Q: The target is an Htaa domain-containing protein from Phenylobacterium: MSQDRVQATSLSWGVKQSFRNYVEATGGVTQASDGAARDADGGFTFTALAGGDLRLGADGKLQGTGKFQGELRFEAHGGMLSVCLVDPAVEVDADGAALTVADSPARTRRLEIARLDLSAMTPGEAGEMIIPTALSMDGVQLLGDHYPPRTPLDPVRLVLG

The starting design is an 81-residue minibinder: RRRRFRRGRLGRGMSRRELEEELAEVIRFLREEAGESFPGSRRFVARFRRFVRREGDSPEVYLRLFLDFLDLLEFFLAANQ

Computed backbone of the complex, before any changes:
Amino acid sequence: MSQDRVQATSLSWGVKQSFRNYVEATGGVTQASDGAARDADGGFTFTALAGGDLRLGADGKLQGTGKFQGELRFEAHGGMLSVCLVDPAVEVDADGAALTVADSPARTRRLEIARLDLSAMTPGEAGEMIIPTALSMDGVQLLGDHYPPRTPLDPVRLVLG
Amino acid sequence: RRRRFRRGRLGRGMSRRELEEELAEVIRFLREEAGESFPGSRRFVARFRRFVRREGDSPEVYLRLFLDFLDLLEFFLAANQ
């Protein structure tokens, strides 16, 4: 039986817990704005945007694209560490699943920051789907040029409408 | 977190040249030891150099920034273990 579902209602993602902890331990800046909000557990939730088609197919597999709004900014050591992640999207196609962000400030391109491992997707509370992530090759630069590709990041948590 | 780079020999009174020699040792380590496990290392070092150029030329400022740079570098290296 095929189900056409409305797009995701929320996306939660903490980036990487140890990275967040480091920035805060140095007295640095962690800021969520423009549609992103800091959760009680220290991660972030992003506002869903219209125009996507992210859904579960009849086979239980995630398909399509979910678009979200929000900006995360991390700074430490007076700006020596400076990371800005804008307007995440979950994109699933024949090649797999990715988390992308907009280039900043122009927002004319999508840049892949992480691969999502759909084969390890698990259910969470309240209808969440929890999807492990790993830093992509292009994400190395987006996260400050230090972590190698395939570094595990925080899981994405999605709720579909 | 265990320090990978000895910071005890870094102190007040070091010249700019002496601090640059310490940076060169770090760069050699990144090239020879970190390899593919730190593929962004060249851009990471270039970012440090650009930051020093903009924030301070004095040996005292350089030292302060270099210690911050080492702290950041060691965090990322430990995260890749």
């Amino acid at each position: 039986m095929s189900q056409d579902r409305v797009q995701a209602t929320s996306l939660s993602w903490g980036v990487k817990q140890s990275f967040r902890n480091y920035v805060e331990a140095t007295g640095g800046v962690t800021q969520a704005s423009d549609g992103a909000a800091r959760d009680a557990d220290g991660g972030f939730t992003f506002t869903a945007l219209a125009g996507g088609d992210l859904r579960l197919g009849a086979d239980g597999k995630l398909q399509g694209t979910g678009k979200f709004q929000g900006e995360l900014r991390f700074e430490a050591h007076g700006g020596m560490l400076s990371v800005c992640l804008v307007d995440p999207a979950v994109e699933v196609d024949a090649d797999g699943a990715a988390l992308t962000v907009a280039d900043s400030p122009a927002r004319t391109r999508r840049l892949e920051i992480a691969r999502l491992d759909l084969s390890a997707m698990t259910p969470g509370e309240a209808g969440e789907m929890i999807i492990p992530t790993a830093l992509s090759m292009d994400g190395v630069q987006l996260l400050g040029d230090h972590y190698p590709p395939r570094t595990p990041l925080d899981p994405v948590r999605l709720v579909l409408g | 977190r265990r320090r990978r780079f000895r910071r005890g020999r870094l102190g007040r009174g070091m010249s700019r040249r002496e601090l640059e020699e310490e940076l060169a040792e770090v760069i050699r380590f990144l090239r020879e030891e970190a390899g593919e496990s730190f593929p962004g290392s060249r851009r990471f070092v270039a970012r440090f150099r650009r930051f020093v150029r903009r924030e301070g030329d004095s040996p005292e400022v350089y030292l302060r920034l270099f210690l911050d740079f080492l702290d950041l570098l060691e965090f990322f290296l430990a995260a890749n273990q």

Where do they meet?

A: Binder helices 2 and 3 and a loop cover the target's H77 to L81 stretch, its G144 to P149 loop, and helical residues including F19 and Y22. All structures and binding effects here are computed, not measured.

Q: What does G40E+L65K do?

A: Binder G40, in the loop, grazes target D145, and L65 in helix 3 rests on target M80. The mutant scores below its parent, the starting design. E40 reaches target P148, but K65 hardly meets M80. A charged side chain probably suits that methionine poorly, though either swap could be responsible.

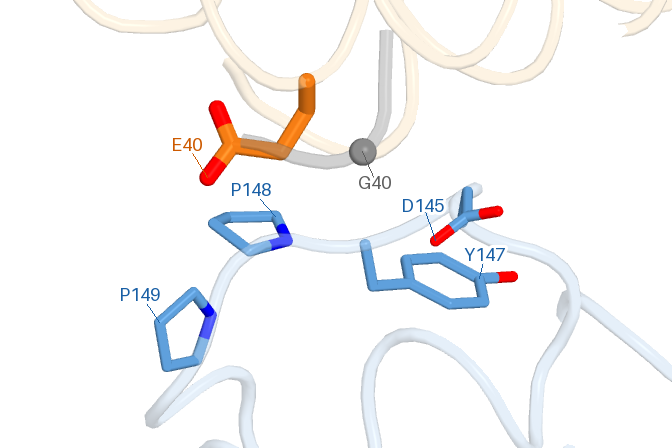
G40E near target D145 and P148, with the old side chain gray, the new one orange and target residues blue. These views use one predicted model apiece and draw its polar contacts as dashes; some don't hold up in repeat predictions, and the text doesn't count them.

Q: And G40Y+A79F?

A: Besides that glycine, this replaces helix 3's A79, which touches target Y147. Predicted binding is about the same, so the parent stays. Y40 meets target V140, P148 and P149, and F79 adds target K16 and T151. Binder F38, P39 and R43 lose contacts, perhaps cancelling the gains.

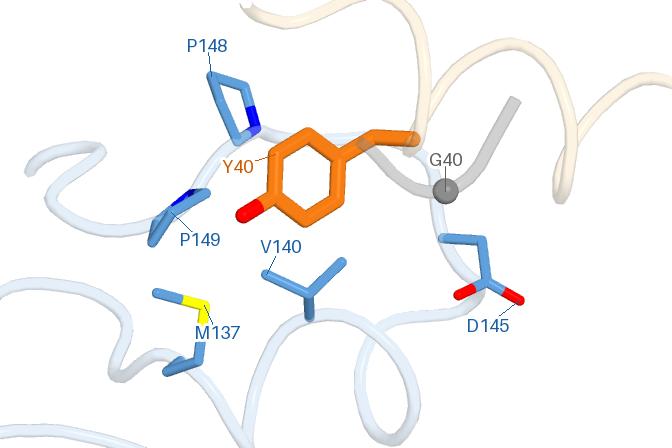
G40Y beside target V140, P148 and P149.

Q: What about G40S+F51V?

A: G40 changes along with helix 2's F51, which lies against target G78, G79 and M80. Predicted binding is stronger, and this becomes the parent. S40 has no lasting contact, V51 keeps target G79 and M80, and binder R54 gains a hydrogen bond to the target's G78 backbone. The smaller valine may let helix 2 settle better, but neither swap is tested alone.

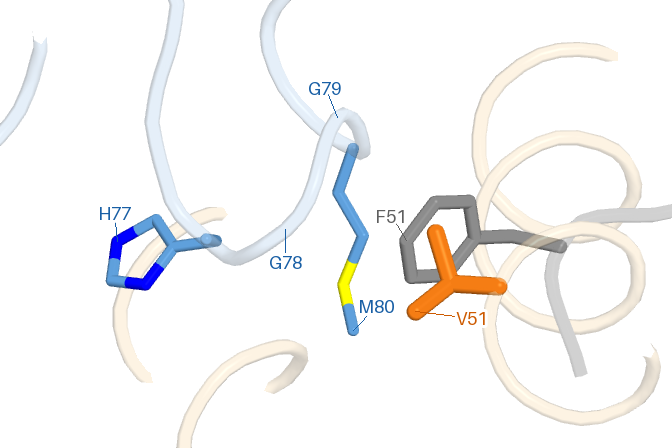
F51V beside target H77 through M80.

Q: How does D71S+A79T fare?

A: In helix 3, D71 hydrogen-bonds to target Y22 and touches H77, while A79 meets target Y147. The mutant scores far below the parent. No reliable bound arrangement emerges, so it is only a guess that serine is too short to reach Y22.

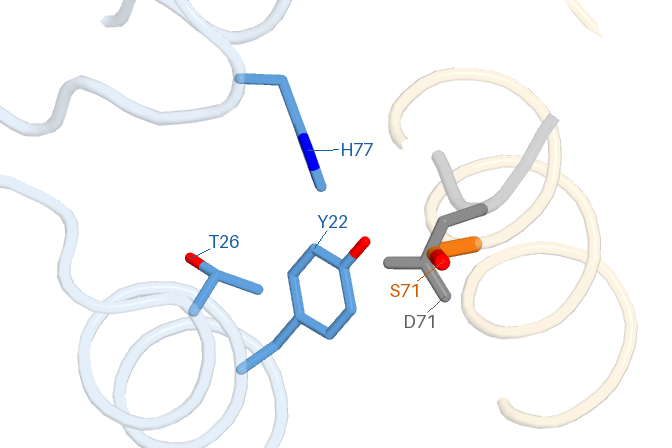
D71S with target Y22, T26 and H77.

Q: What happens with E55Q+F76A?

A: Helix 2's E55 has no steady partner, and helix 3's F76 touches only target H146 in this parent. The mutant scores above it, and both swaps carry forward. Q55 hydrogen-bonds to the target's G78 backbone, while A76 still meets H146. Glutamine can donate a hydrogen bond where glutamate cannot, which may outweigh losing a lightly used ring.

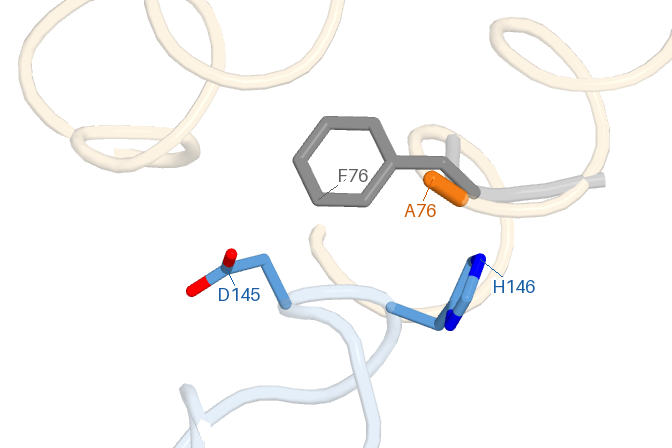
F76A near target D145 and H146.

Q: And F75Y+N80M?

A: Binder F75 sits among target F19, Y22, H146 and Y147; binder N80 bonds to the target's H146 backbone and touches P148. Predicted binding is essentially unchanged, and the parent stays. Y75 hydrogen-bonds to target Y147, and the new methionine lies on Y147 and P148. Losing the backbone bond and binder D71's bond to target Y22 may offset this.

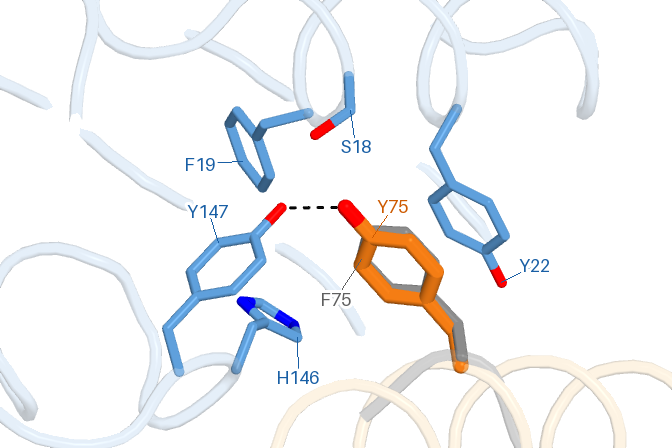
F75Y among target Y22, H146 and Y147.

Q: What does R43Y+A76Y give?

A: Helix 2's R43 hydrogen-bonds to target Q141, and binder A76 touches target H146. Predicted binding is weaker. Y43 lies against target D145 without the Q141 bond, Y76 finds no additional partner, and binder N80 leaves target P148. The tyrosines seem to add bulk without replacing what is lost.

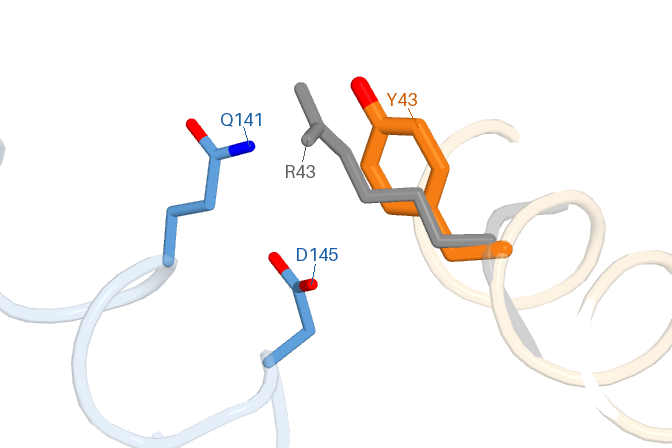
R43Y beside target Q141 and D145.

Q: How about R43M+F48Y?

A: Both are in helix 2, where R43 bonds to target Q141 and F48 presses on target M80. This scores far below the parent, with no trustworthy pose. Possibly methionine forfeits a polar contact while tyrosine pushes a hydroxyl into a greasy cluster.

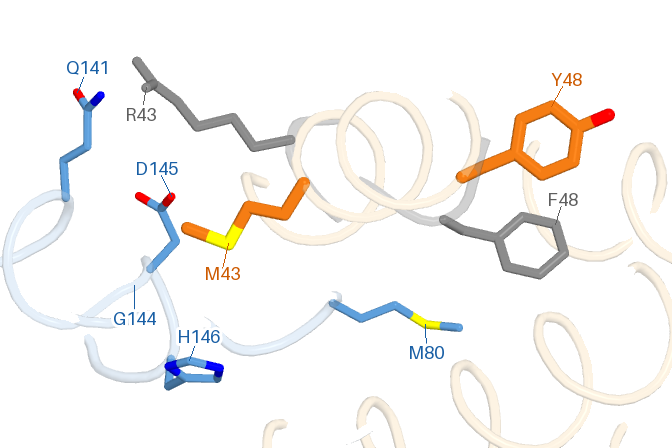
R43M+F48Y laid onto the parent's pose, near target M80, Q141 and D145.

Q: And D68Y+F69D?

A: In helix 3, D68 touches target H77 and F69 touches target M80. Predicted binding is much weaker. The binder cannot be placed with confidence, but a carboxylate in the hydrophobic patch around M80 is a plausible cause.

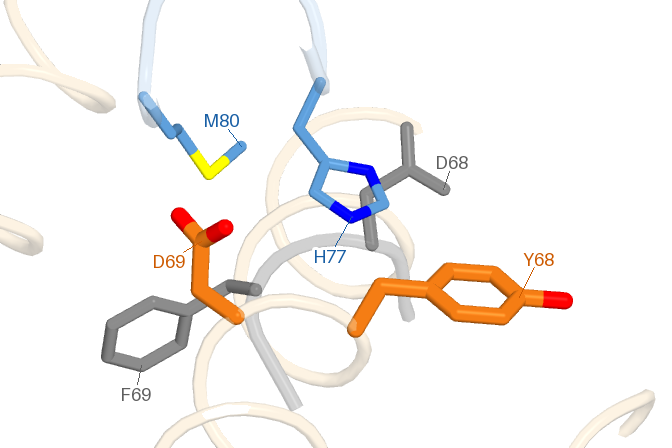
D68Y+F69D laid onto the parent's pose, with target H77 and M80.

Q: What comes of F69R+L72G?

A: Binder F69 meets target M80, and L72 nestles among target Y22, H77, M80 and L81. The mutant falls far below the parent, again without a dependable pose. Arginine probably disrupts the nonpolar patch, while glycine removes a central side chain and may loosen helix 3.

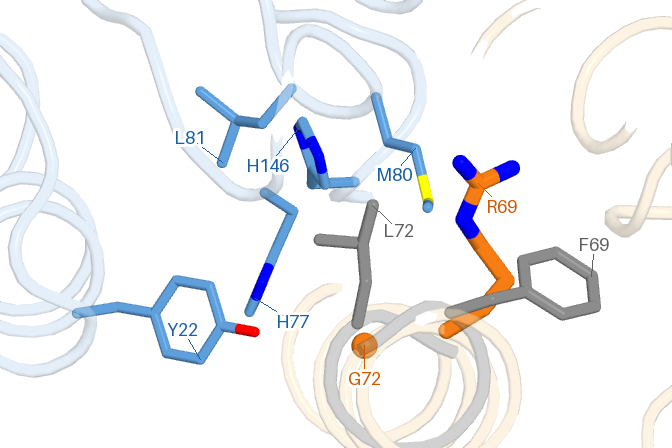
F69R+L72G laid onto the parent's pose, near target Y22, H77, M80 and L81.

Q: What about Q55R+L72F?

A: Binder Q55 bonds to the target's G78 backbone, and L72 fills that same hollow beside target Y22. Predicted binding is far weaker. R55 keeps the backbone bond, but F72 trades target Y22 for H146, and binder D71 now bonds to Y22 through its backbone instead of its side chain. The ring may be too bulky here.

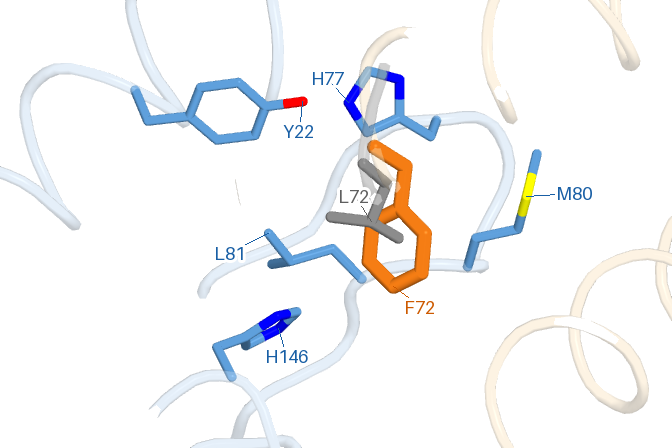
L72F among target Y22, H77, M80, L81 and H146.

Q: How does F44L+A76F do?

A: Helix 2's F44 touches target D145 and H146, and binder A76 also meets H146. This mutant scores above the parent and replaces it. L44 keeps only D145, while the restored F76 reaches target F19, Y22, L81, H146 and Y147. Leucine may leave room for that ring to enter the aromatic pocket, though the credit cannot be divided.

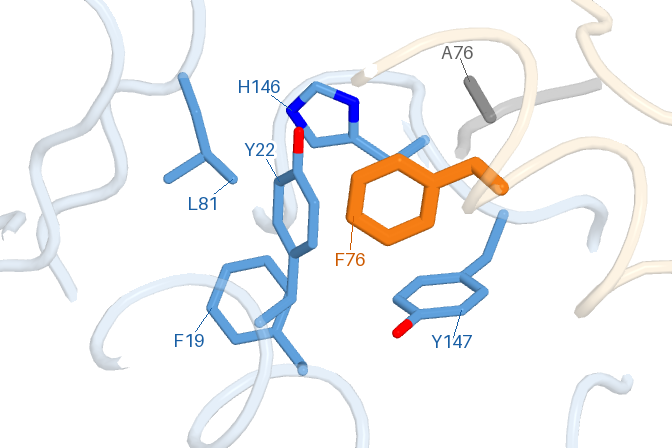
A76F among target F19, Y22, L81, H146 and Y147.

Q: And L72F+F75H?

A: Binder L72 now touches target Y22, H77, M80 and H146, with its backbone bonded to Y22; binder F75 covers target S18 and Y22. Predicted binding is weaker. F72 loses Y22 and M80, H75 loses S18, and binder D71's bond to Y22 disappears. Again, a ring at 72 seems to disturb the fit around that tyrosine.

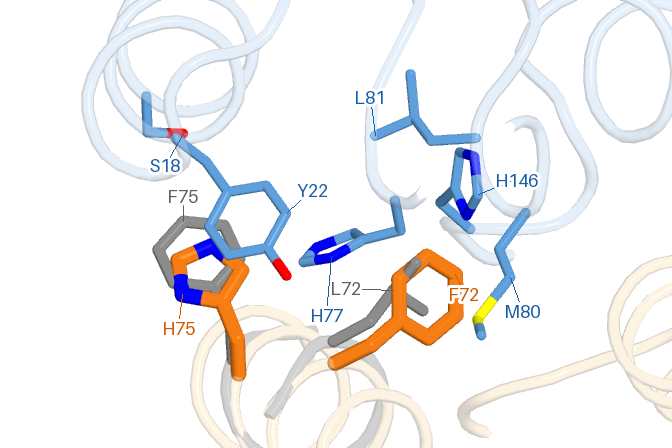
L72F+F75H near target S18, Y22, H77 and H146.

Q: What does R43T+F76Y do?

A: In this parent, R43 forms a salt bridge with target D145 and touches Q141, while F76 occupies the aromatic pocket. The mutant scores far below it. T43 only brushes D145, and Y76 keeps just target H146 and Y147. Both the lost charge pair and a hydroxyl that fits the pocket poorly could contribute.

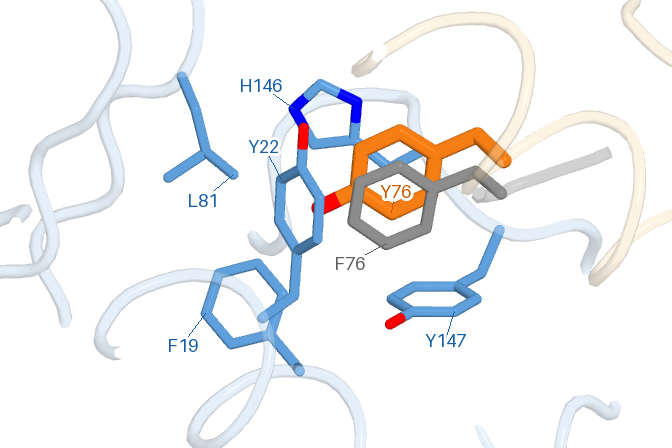
F76Y with target F19, Y22, L81, H146 and Y147.

Q: How about L72W+N80Y?

A: Binder L72 lies in its hollow by target Y22; binder N80 bonds to the target's H146 backbone and touches Y147 and P148. Predicted binding is much weaker. W72 makes broad contact and bonds to target H146, and Y80 bonds to the target's Y147 backbone, but binder D71 loses its bond to Y22. The contacts hardly explain so large a drop; crowding is possible.

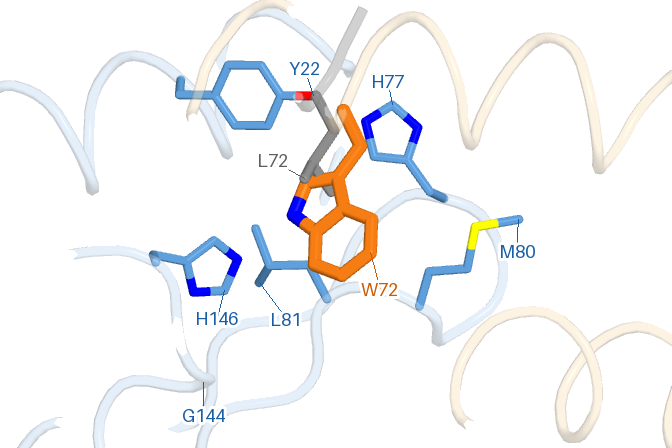
L72W among target Y22, H77, M80, L81 and H146.

Q: And P39E+N80F?

A: The binder loop's P39 rests on target P148, as does binder N80, with its bond to the target's H146 backbone. The mutant scores far below the parent. E39 finds no stable partner, F80 retains only P148, and binder D71 lets go of target Y22. Phenylalanine cannot reproduce the amide's hydrogen bond, and losing proline may slacken the loop.

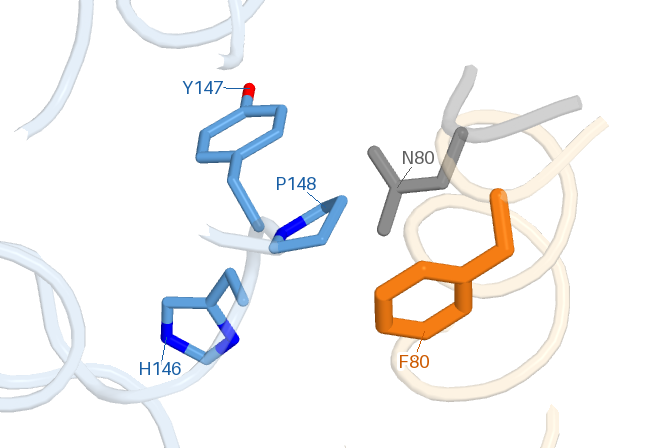
N80F beside target H146, Y147 and P148.

Q: Which design is best overall?

A: The one carrying G40S+F44L+F51V+E55Q, with F76 removed and later restored. Its predicted binding is far stronger than the starting design's, and its interface is confidently modelled, although Q55 no longer makes a steady contact.

Its sequence is: RRRRFRRGRLGRGMSRRELEEELAEVIRFLREEAGESFPSSRRLVARFRRVVRRQGDSPEVYLRLFLDFLDLLEFFLAANQ

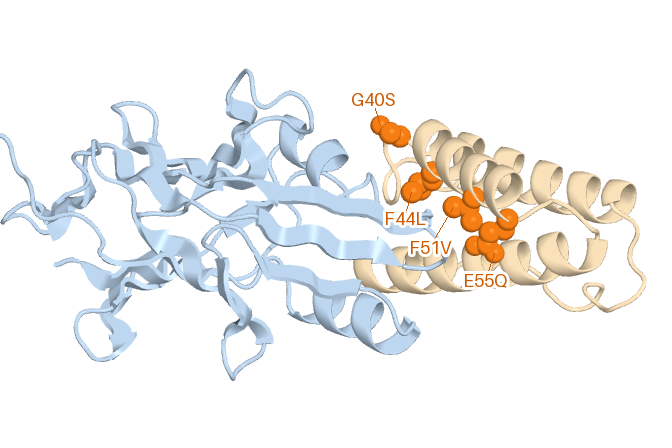
The whole final complex, with the target pale blue, the binder pale orange and side chains that differ from the start as orange spheres.

Q: What does this target want from a binder?

A: The predictions favor a nonpolar centre with polar edges. Binder F48, V51, L65 and F69 surround target M80, leucine at 72 fits beside target Y22, and phenylalanine at 76, paired with leucine at 44, fills the aromatic pocket. An aromatic ring at binder position 75 covers target Y22. At the edges, binder R43 and R47 pair with target D145, binder D71 bonds to target Y22, and binder R54 and N80 bond to the target's backbone.

The predictions disfavor charged or more polar side chains around target M80, glycine or large rings at binder position 72, tyrosine at 76, aromatics at 80, and giving up R43 or D71. Because every mutant combines two swaps, each of these preferences remains an inference.